# Nanobody variants against a YcfA-like protein

The target was a YcfA-like protein, and the binder a 117-residue nanobody. The site was a largely hydrophobic patch formed by the target's strands and adjoining loops. All structures and binding effects described here were computed, not measured.

Target sequence: MHKLSPVSRRELIRKLRGLGAVGPFQGKRHQYMVRGIDTIIIPNPHHGDEIGVDLLSKILRDGGISREEWFSAD

Starting nanobody: EVQLVESGGGLVQPGRSLTLSCAASGSTVSKHVMGWYRQAPGKQRELVAAIFGPDTAYADSVKGRFTISRDNAKNSIYLQMNSLRPEDTALYYCARLSPKYGGKTYWGQGTQVTVSS

A model of the two together, with the target as the first chain:
């Protein structure tokens, strides 16, 4: 069983693109991406910080992405 | 009520160009993510291009060939399709996406694009 790890914002975007998401698009306070009809809010963590596991898990749910898909993405 | 009306589809030869239009009412296109989707027979509906504010994004299969644009005065979006290929044959839909997960997406009725010799 694979466990989620924190990721950089750059890594998150790169992997989401490999999973078919497009963007990012700039909203008023957040960027977001679109995968199919799902909108995924892309966090802008404090300078240098990674996106933690809890937030990453929410992002994957919002994008309809399974853990298997996430770990298979490059 | 939100309504999206696509037009501009047709039968064209490979390598030619076509411009799709989507006129919106009941919603302002500049305030939402707007997208073009397509569905070929027997396939899932897929995102082709999306636009919000100054930003655009495209599916890999159409990058460099298709351009999405918006005209705020006409409350419309467009899809310029160049270098058309038989695999671009599909029913093309305009969509207005929800800003939140699970929110309602509004769809037009679609316009058919057929690329054939």
């Amino acid at each position: 069983m694979h466990k989620l790890s924190p990721v950089s914002r750059r890594e998150l975007i790169r992997k989401l693109r490999g999973l078919g998401a497009v963007g990012p698009f700039q909203g008023k306070r957040h960027q977001y991406m679109v995968r199919g009809i799902d909108t995924i809010i892309i966090p802008n963590p404090h300078h240098g910080d990674e996106i933690g596991v809890d937030l990453l898990s929410k992002i994957l749910r919002d994008g309809g992405i399974s853990r298997e898909e996430w770990f298979s993405a490059d | 009520e939100v309504q999206l009306v696509e037009s501009g589809g047709g039968l064209v030869q490979p390598g030619r160009s076509l411009t799709l239009s989507c006129a919106a009412s009941g919603s302002t296109v500049s305030k939402h993510v707007m997208g073009w989707y397509r569905q070929a027979p027997g396939k899932q509906r897929e995102l082709v291009a999306a636009i919000f504010g100054p930003d655009t994004a495209y599916a890999d299969s159409v990058k460099g060939r298709f351009t999405i644009s918006r005209d705020n005065a006409k409350n419309s979006i467009y899809l310029q399709m160049n270098s058309l290929r038989p695999e671009d044959t599909a029913l093309y839909y305009c969509a207005r996406l929800s800003p939140k997960y699970g929110g309602k997406t509004y769809w037009g009725q679609g316009t058919q694009v057929t690329v054939s010799s």

Numbering runs sequentially along each chain and follows no antibody scheme. Residues belong to the binder unless marked as the target's. Each candidate was made from, and compared with, the best design so far, called the template.

## CDR2 and CDR3 contacts

The first candidate carried D55F in CDR2. D55 had rested against target F25 and hydrogen-bonded to the backbone of target Q26. The predicted verdict was a loss. No reliable pose emerged, so the reason is uncertain, although a phenylalanine side chain cannot supply that hydrogen bond.

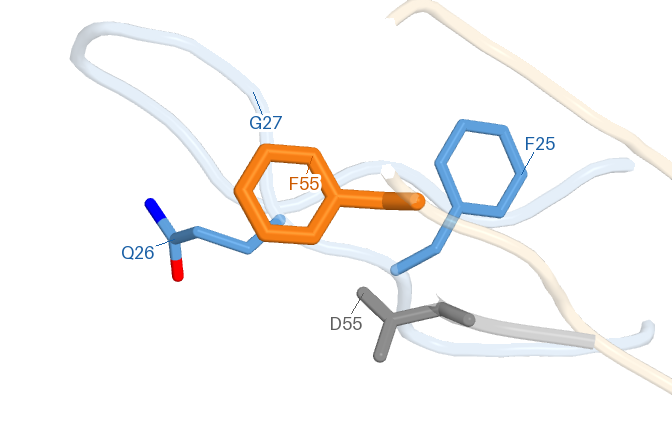
D55F beside target F25, Q26 and G27, with the old side chain gray, the new one orange and target residues blue. Dashes in these pictures mark polar contacts in a single prediction; the description keeps to bonds found in a majority of the models.

Y101R/T105V changed two CDR3 residues: Y101 had lain against target D62, while T105 had only grazed target I37. Predicted association was on par with the template, and neither change was kept. R101 contacted target R61 and D62 and hydrogen-bonded to the former's backbone. V105 met target I37, and L47 reached target V34. These added contacts did not explain the unchanged result.

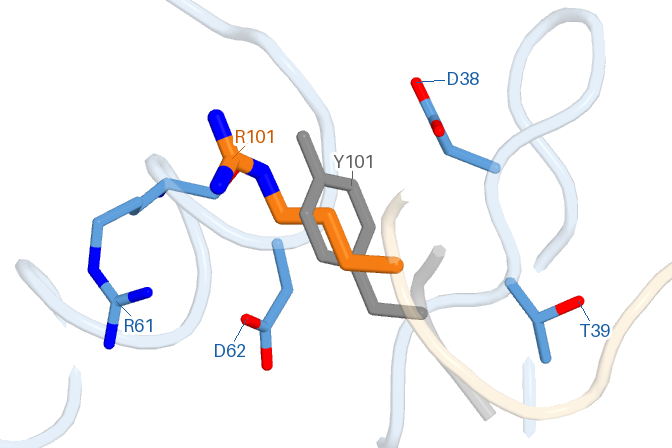
Y101R with target D38, T39, R61 and D62.

A50I/F52W enlarged two CDR2 residues. Both had touched target F25, and F52 had also covered target Q26, G27 and Y32. There was reason to expect weaker binding. The complex could not be modelled with confidence. Crowding around target F25 was plausible, but neither change was tested alone.

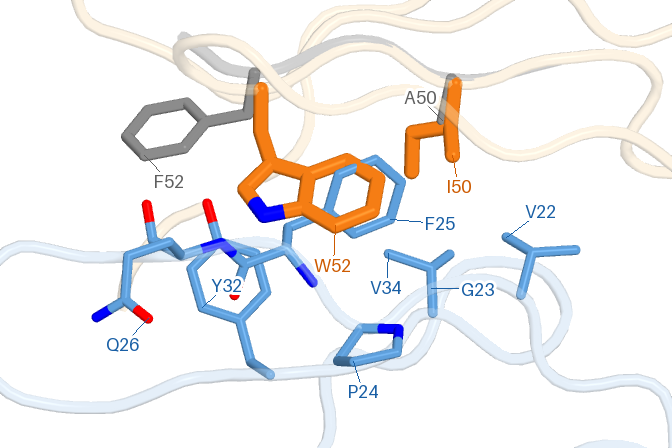
A50I/F52W laid onto the template's pose, with target residues including F25, Q26, Y32 and V34.

P99I/Y101K replaced a CDR3 proline that had brushed target T39 and the tyrosine beside target D62. In models of the complex, this candidate bound more favorably, and it became the template. I99 packed against target Y32, while K101 formed a salt bridge with target D62, close to the like charge of target R61. Either the hydrophobic contact or the charge pairing could have helped.

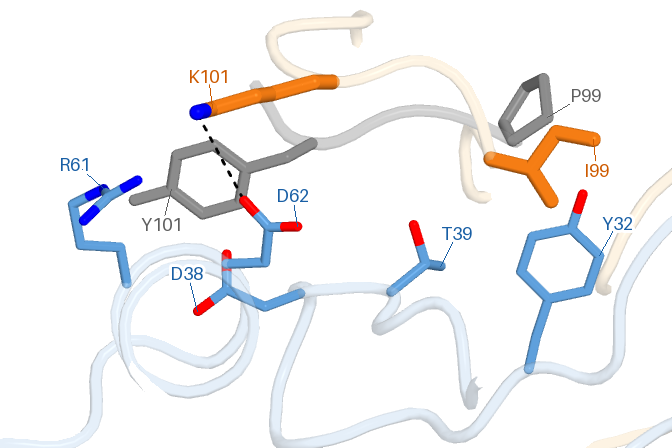
P99I/Y101K with target Y32, D38, T39, R61 and D62.

T56F put a ring at a CDR2 position with only marginal contact to target F25. After this change, the binder was predicted to lose affinity. F56 engaged target F25 no more than threonine had, so the added hydrophobic surface apparently found no partner. The contacts left the loss itself unexplained.

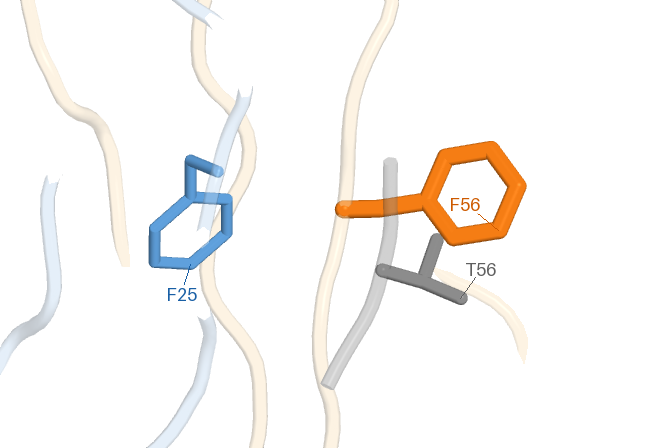
T56F beside target F25.

## Around the target's strands

L97I altered the branching of a CDR3 side chain that had spanned target V34, I37 and T39. The computed verdict was a loss. Of those partners, I97 kept only target V34. Since both residues are similarly hydrophobic, shape probably mattered: leucine branches farther from the backbone and seemed better able to reach across the patch.

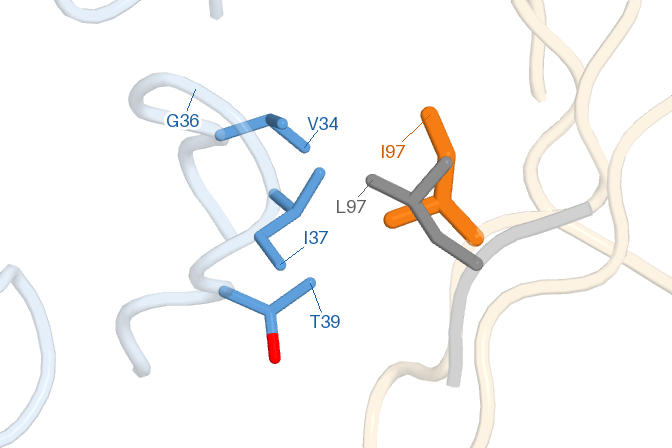
L97I with target V34, G36, I37 and T39.

S98Y enlarged the next CDR3 residue, whose backbone had hydrogen-bonded to target T39. Modelled association was disfavored relative to the template. No dependable pose was available to show why. Tyrosine could make the same backbone bond in principle, but its bulk may have disturbed the loop.

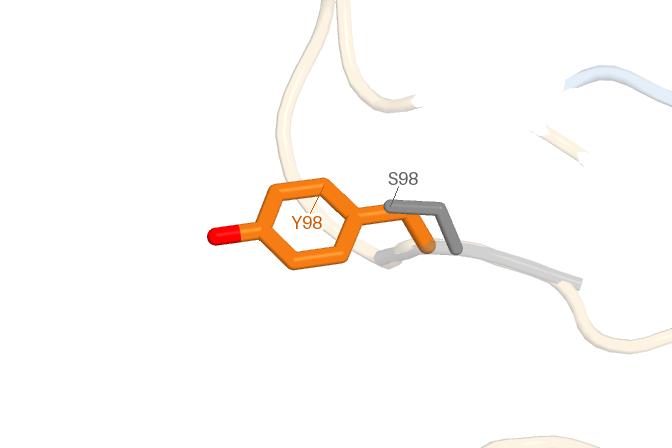
S98Y, with no target residue close enough to be drawn.

V33L/I51T paired changes in CDR1 and CDR2, where V33 had scarcely reached target V34 and I51 had skimmed target F25. There was reason to expect much stronger binding, and both changes entered the template. L33 now packed against target V34, whereas T51 remained peripheral. The longer leucine plausibly filled a hydrophobic gap, though a contribution from T51 could not be excluded.

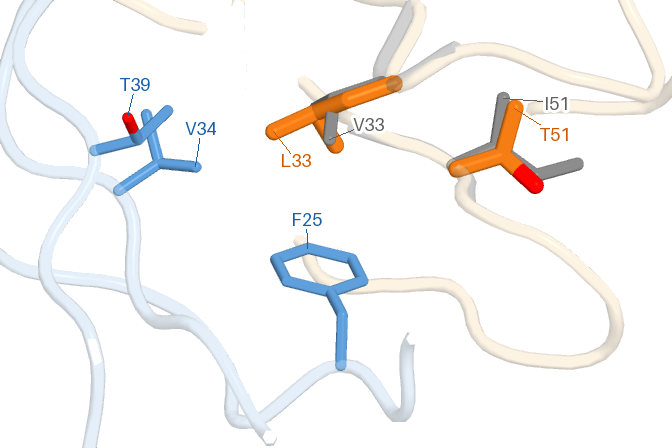
V33L/I51T with target F25, V34 and T39.

## The target's aromatic residues and neighboring valines

F52M/D55L made two CDR2 residues aliphatic. F52 had contacted target F25, G27 and Y32, and D55 had touched target F25 while bonding to the backbone of target Q26. In models, this candidate bound far less favorably. M52 retained target F25 and G27 but lost target Y32, and L55 stayed against target F25 without the hydrogen bond. Hydrophobicity alone apparently could not replace the ring and polar group together.

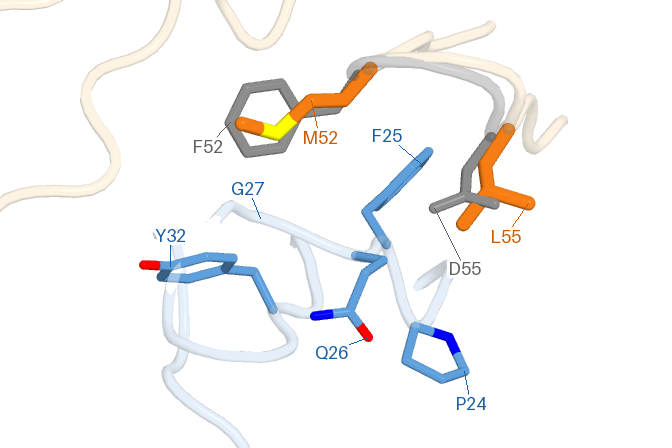
F52M/D55L with target P24, F25, Q26, G27 and Y32.

L33K introduced a charge where CDR1 had rested on target V34. The binder was predicted to suffer a large loss in affinity. Its placement on the target was uncertain, but a likely cost was taking lysine's charged end out of water beside a nonpolar side chain.

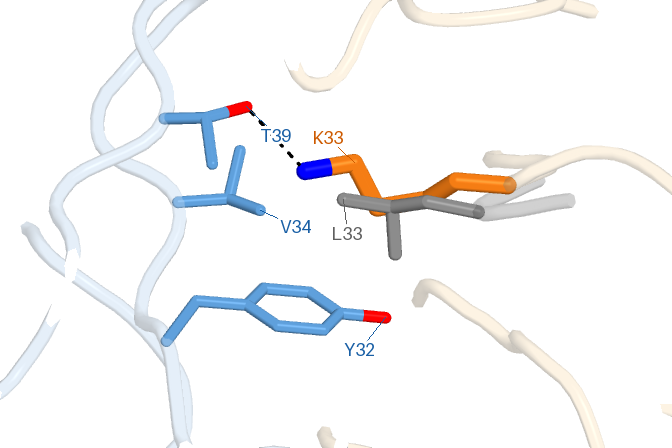
L33K with target Y32, V34 and T39.

L33G/A57D removed the side chain lying on target V34 and put an acid in place of the CDR2 alanine touching target V22 and F25. The predicted verdict was a large loss. G33 made no stable contact, and framework Y37 lost target I37. D57 kept alanine's partners and added packing and a backbone hydrogen bond at target G23, while I99 reached target T39. Losing leucine may have outweighed these additions, or the acid may itself have been costly among hydrophobic neighbors.

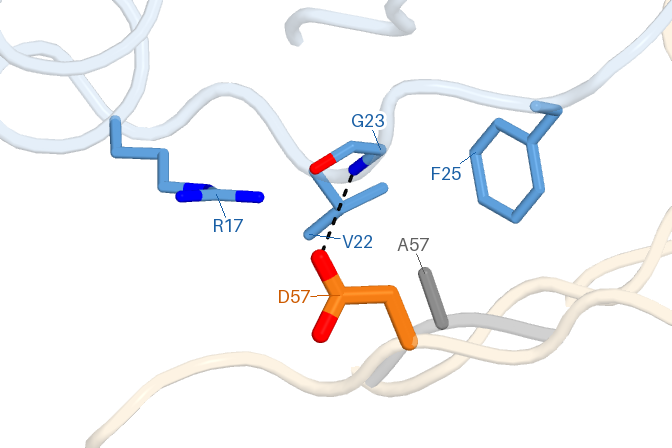
A57D with target R17, V22, G23 and F25.

A50M/L97W added bulk at two packed positions: A50 had faced target F25, and L97 had covered target V34, I37 and T39. Computed association was strongly disfavored. No trustworthy pose resulted. One or both larger side chains may have exceeded the available space.

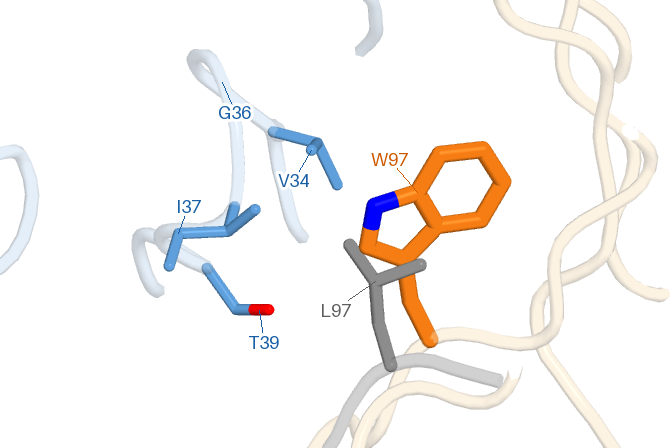
L97W with target V34, G36, I37 and T39.

A57G removed the CDR2 methyl group that had touched target V22 and F25. There was reason to expect stronger binding, and this candidate became the template. G57 made only faint contact with those residues, so direct packing did not explain the gain. Glycine may have relieved backbone strain or let neighboring residues settle.

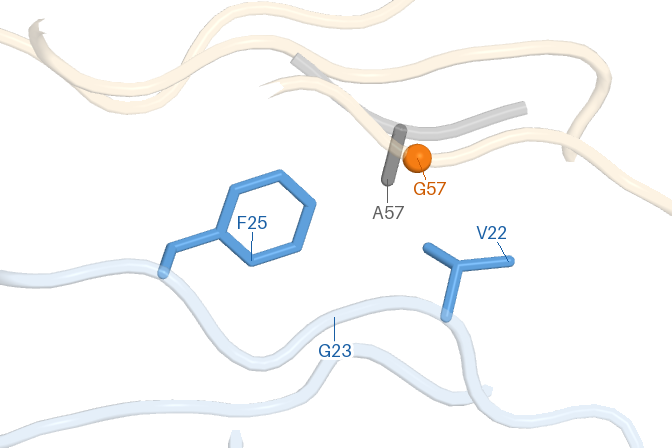
A57G with target V22, G23 and F25.

## The CDR3 edge and the CDR2 face

T105N exchanged one polar CDR3 residue for another, where threonine had lightly brushed target I37. The modelled candidate bound about as favorably as the template, which kept T105. N105 was equally peripheral. The salt bridge between K101 and target D62, absent from the template's model, reappeared without evident benefit.

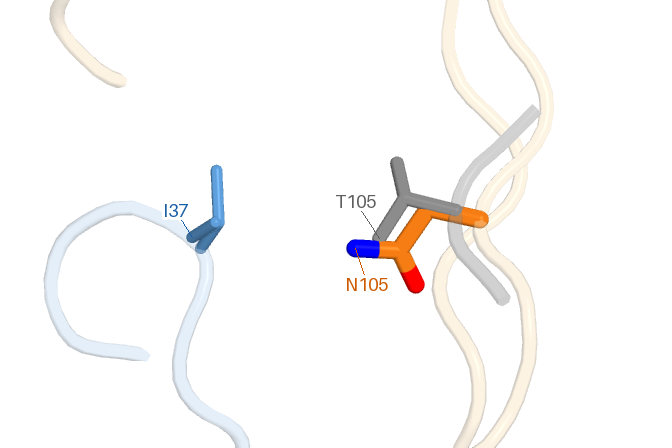
T105N beside target I37.

F52Q/T105F removed the ring lying against target F25, G27 and Y32 and added one at the position grazing target I37. After these changes, the binder was expected to lose affinity. Q52 hydrogen-bonded to target Y32 and F105 packed against target I37, but framework Y37 and W107 both lost that isoleucine. L33 also shifted from target V34 to target Y32. The new contacts seemed a poor exchange for the earlier packing.

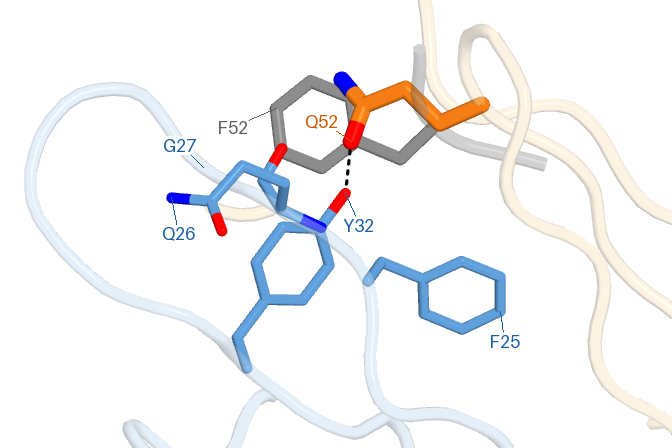
F52Q with target F25, Q26, G27 and Y32.

A50Y/I99F placed rings where A50 had met target F25 and I99 had met target Y32. The computed verdict was a large loss. No pose could be assigned reliably. Crowding at position 50 would fit every enlargement tried there, although each came with a second change.

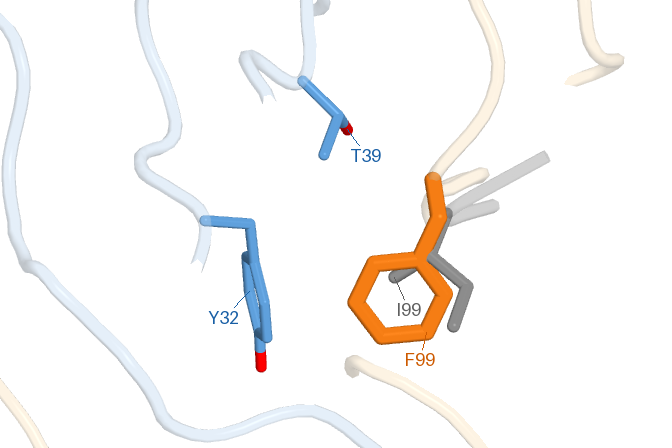
I99F with target Y32 and T39.

## The whole interface

The best design carried V33L/I51T/A57G/P99I/Y101K. It was predicted to bind far better than the start, and its interface was modelled with confidence.

Final nanobody: EVQLVESGGGLVQPGRSLTLSCAASGSTVSKHLMGWYRQAPGKQRELVAATFGPDTGYADSVKGRFTISRDNAKNSIYLQMNSLRPEDTALYYCARLSIKKGGKTYWGQGTQVTVSS

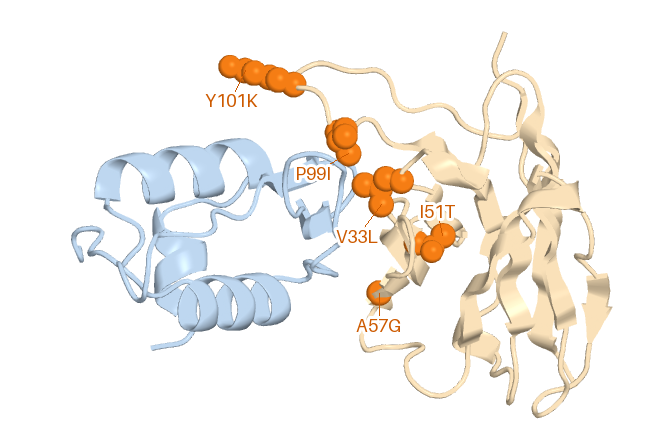
The final complex, with the target pale blue, the binder pale orange and side chains that differ from the start as orange spheres.

The predictions favored closely fitted hydrophobic side chains: L33 on target F25 and V34, L97 across target V34, I37 and T39, F52 over target F25, G27 and Y32, and I99 against target Y32. The framework extended this surface, with L47 on target V22 and V34, and Y37 and W107 on target I37. Hydrogen bonds joined D55 and Y37 to the backbones of target Q26 and G36, respectively, and the S98 backbone to target T39.

Beside target F25, the predictions favored small residues, alanine at binder position 50 and glycine at 57. T51 and K101 were carried forward without separate tests, and the lysine's salt bridge was absent from the final model. The models argued against charge or side-chain removal at 33, isoleucine at 97, and aromatic rings at 55, 56 or 98. On the evidence of paired changes only, they also disfavored enlarging A50 or replacing F52.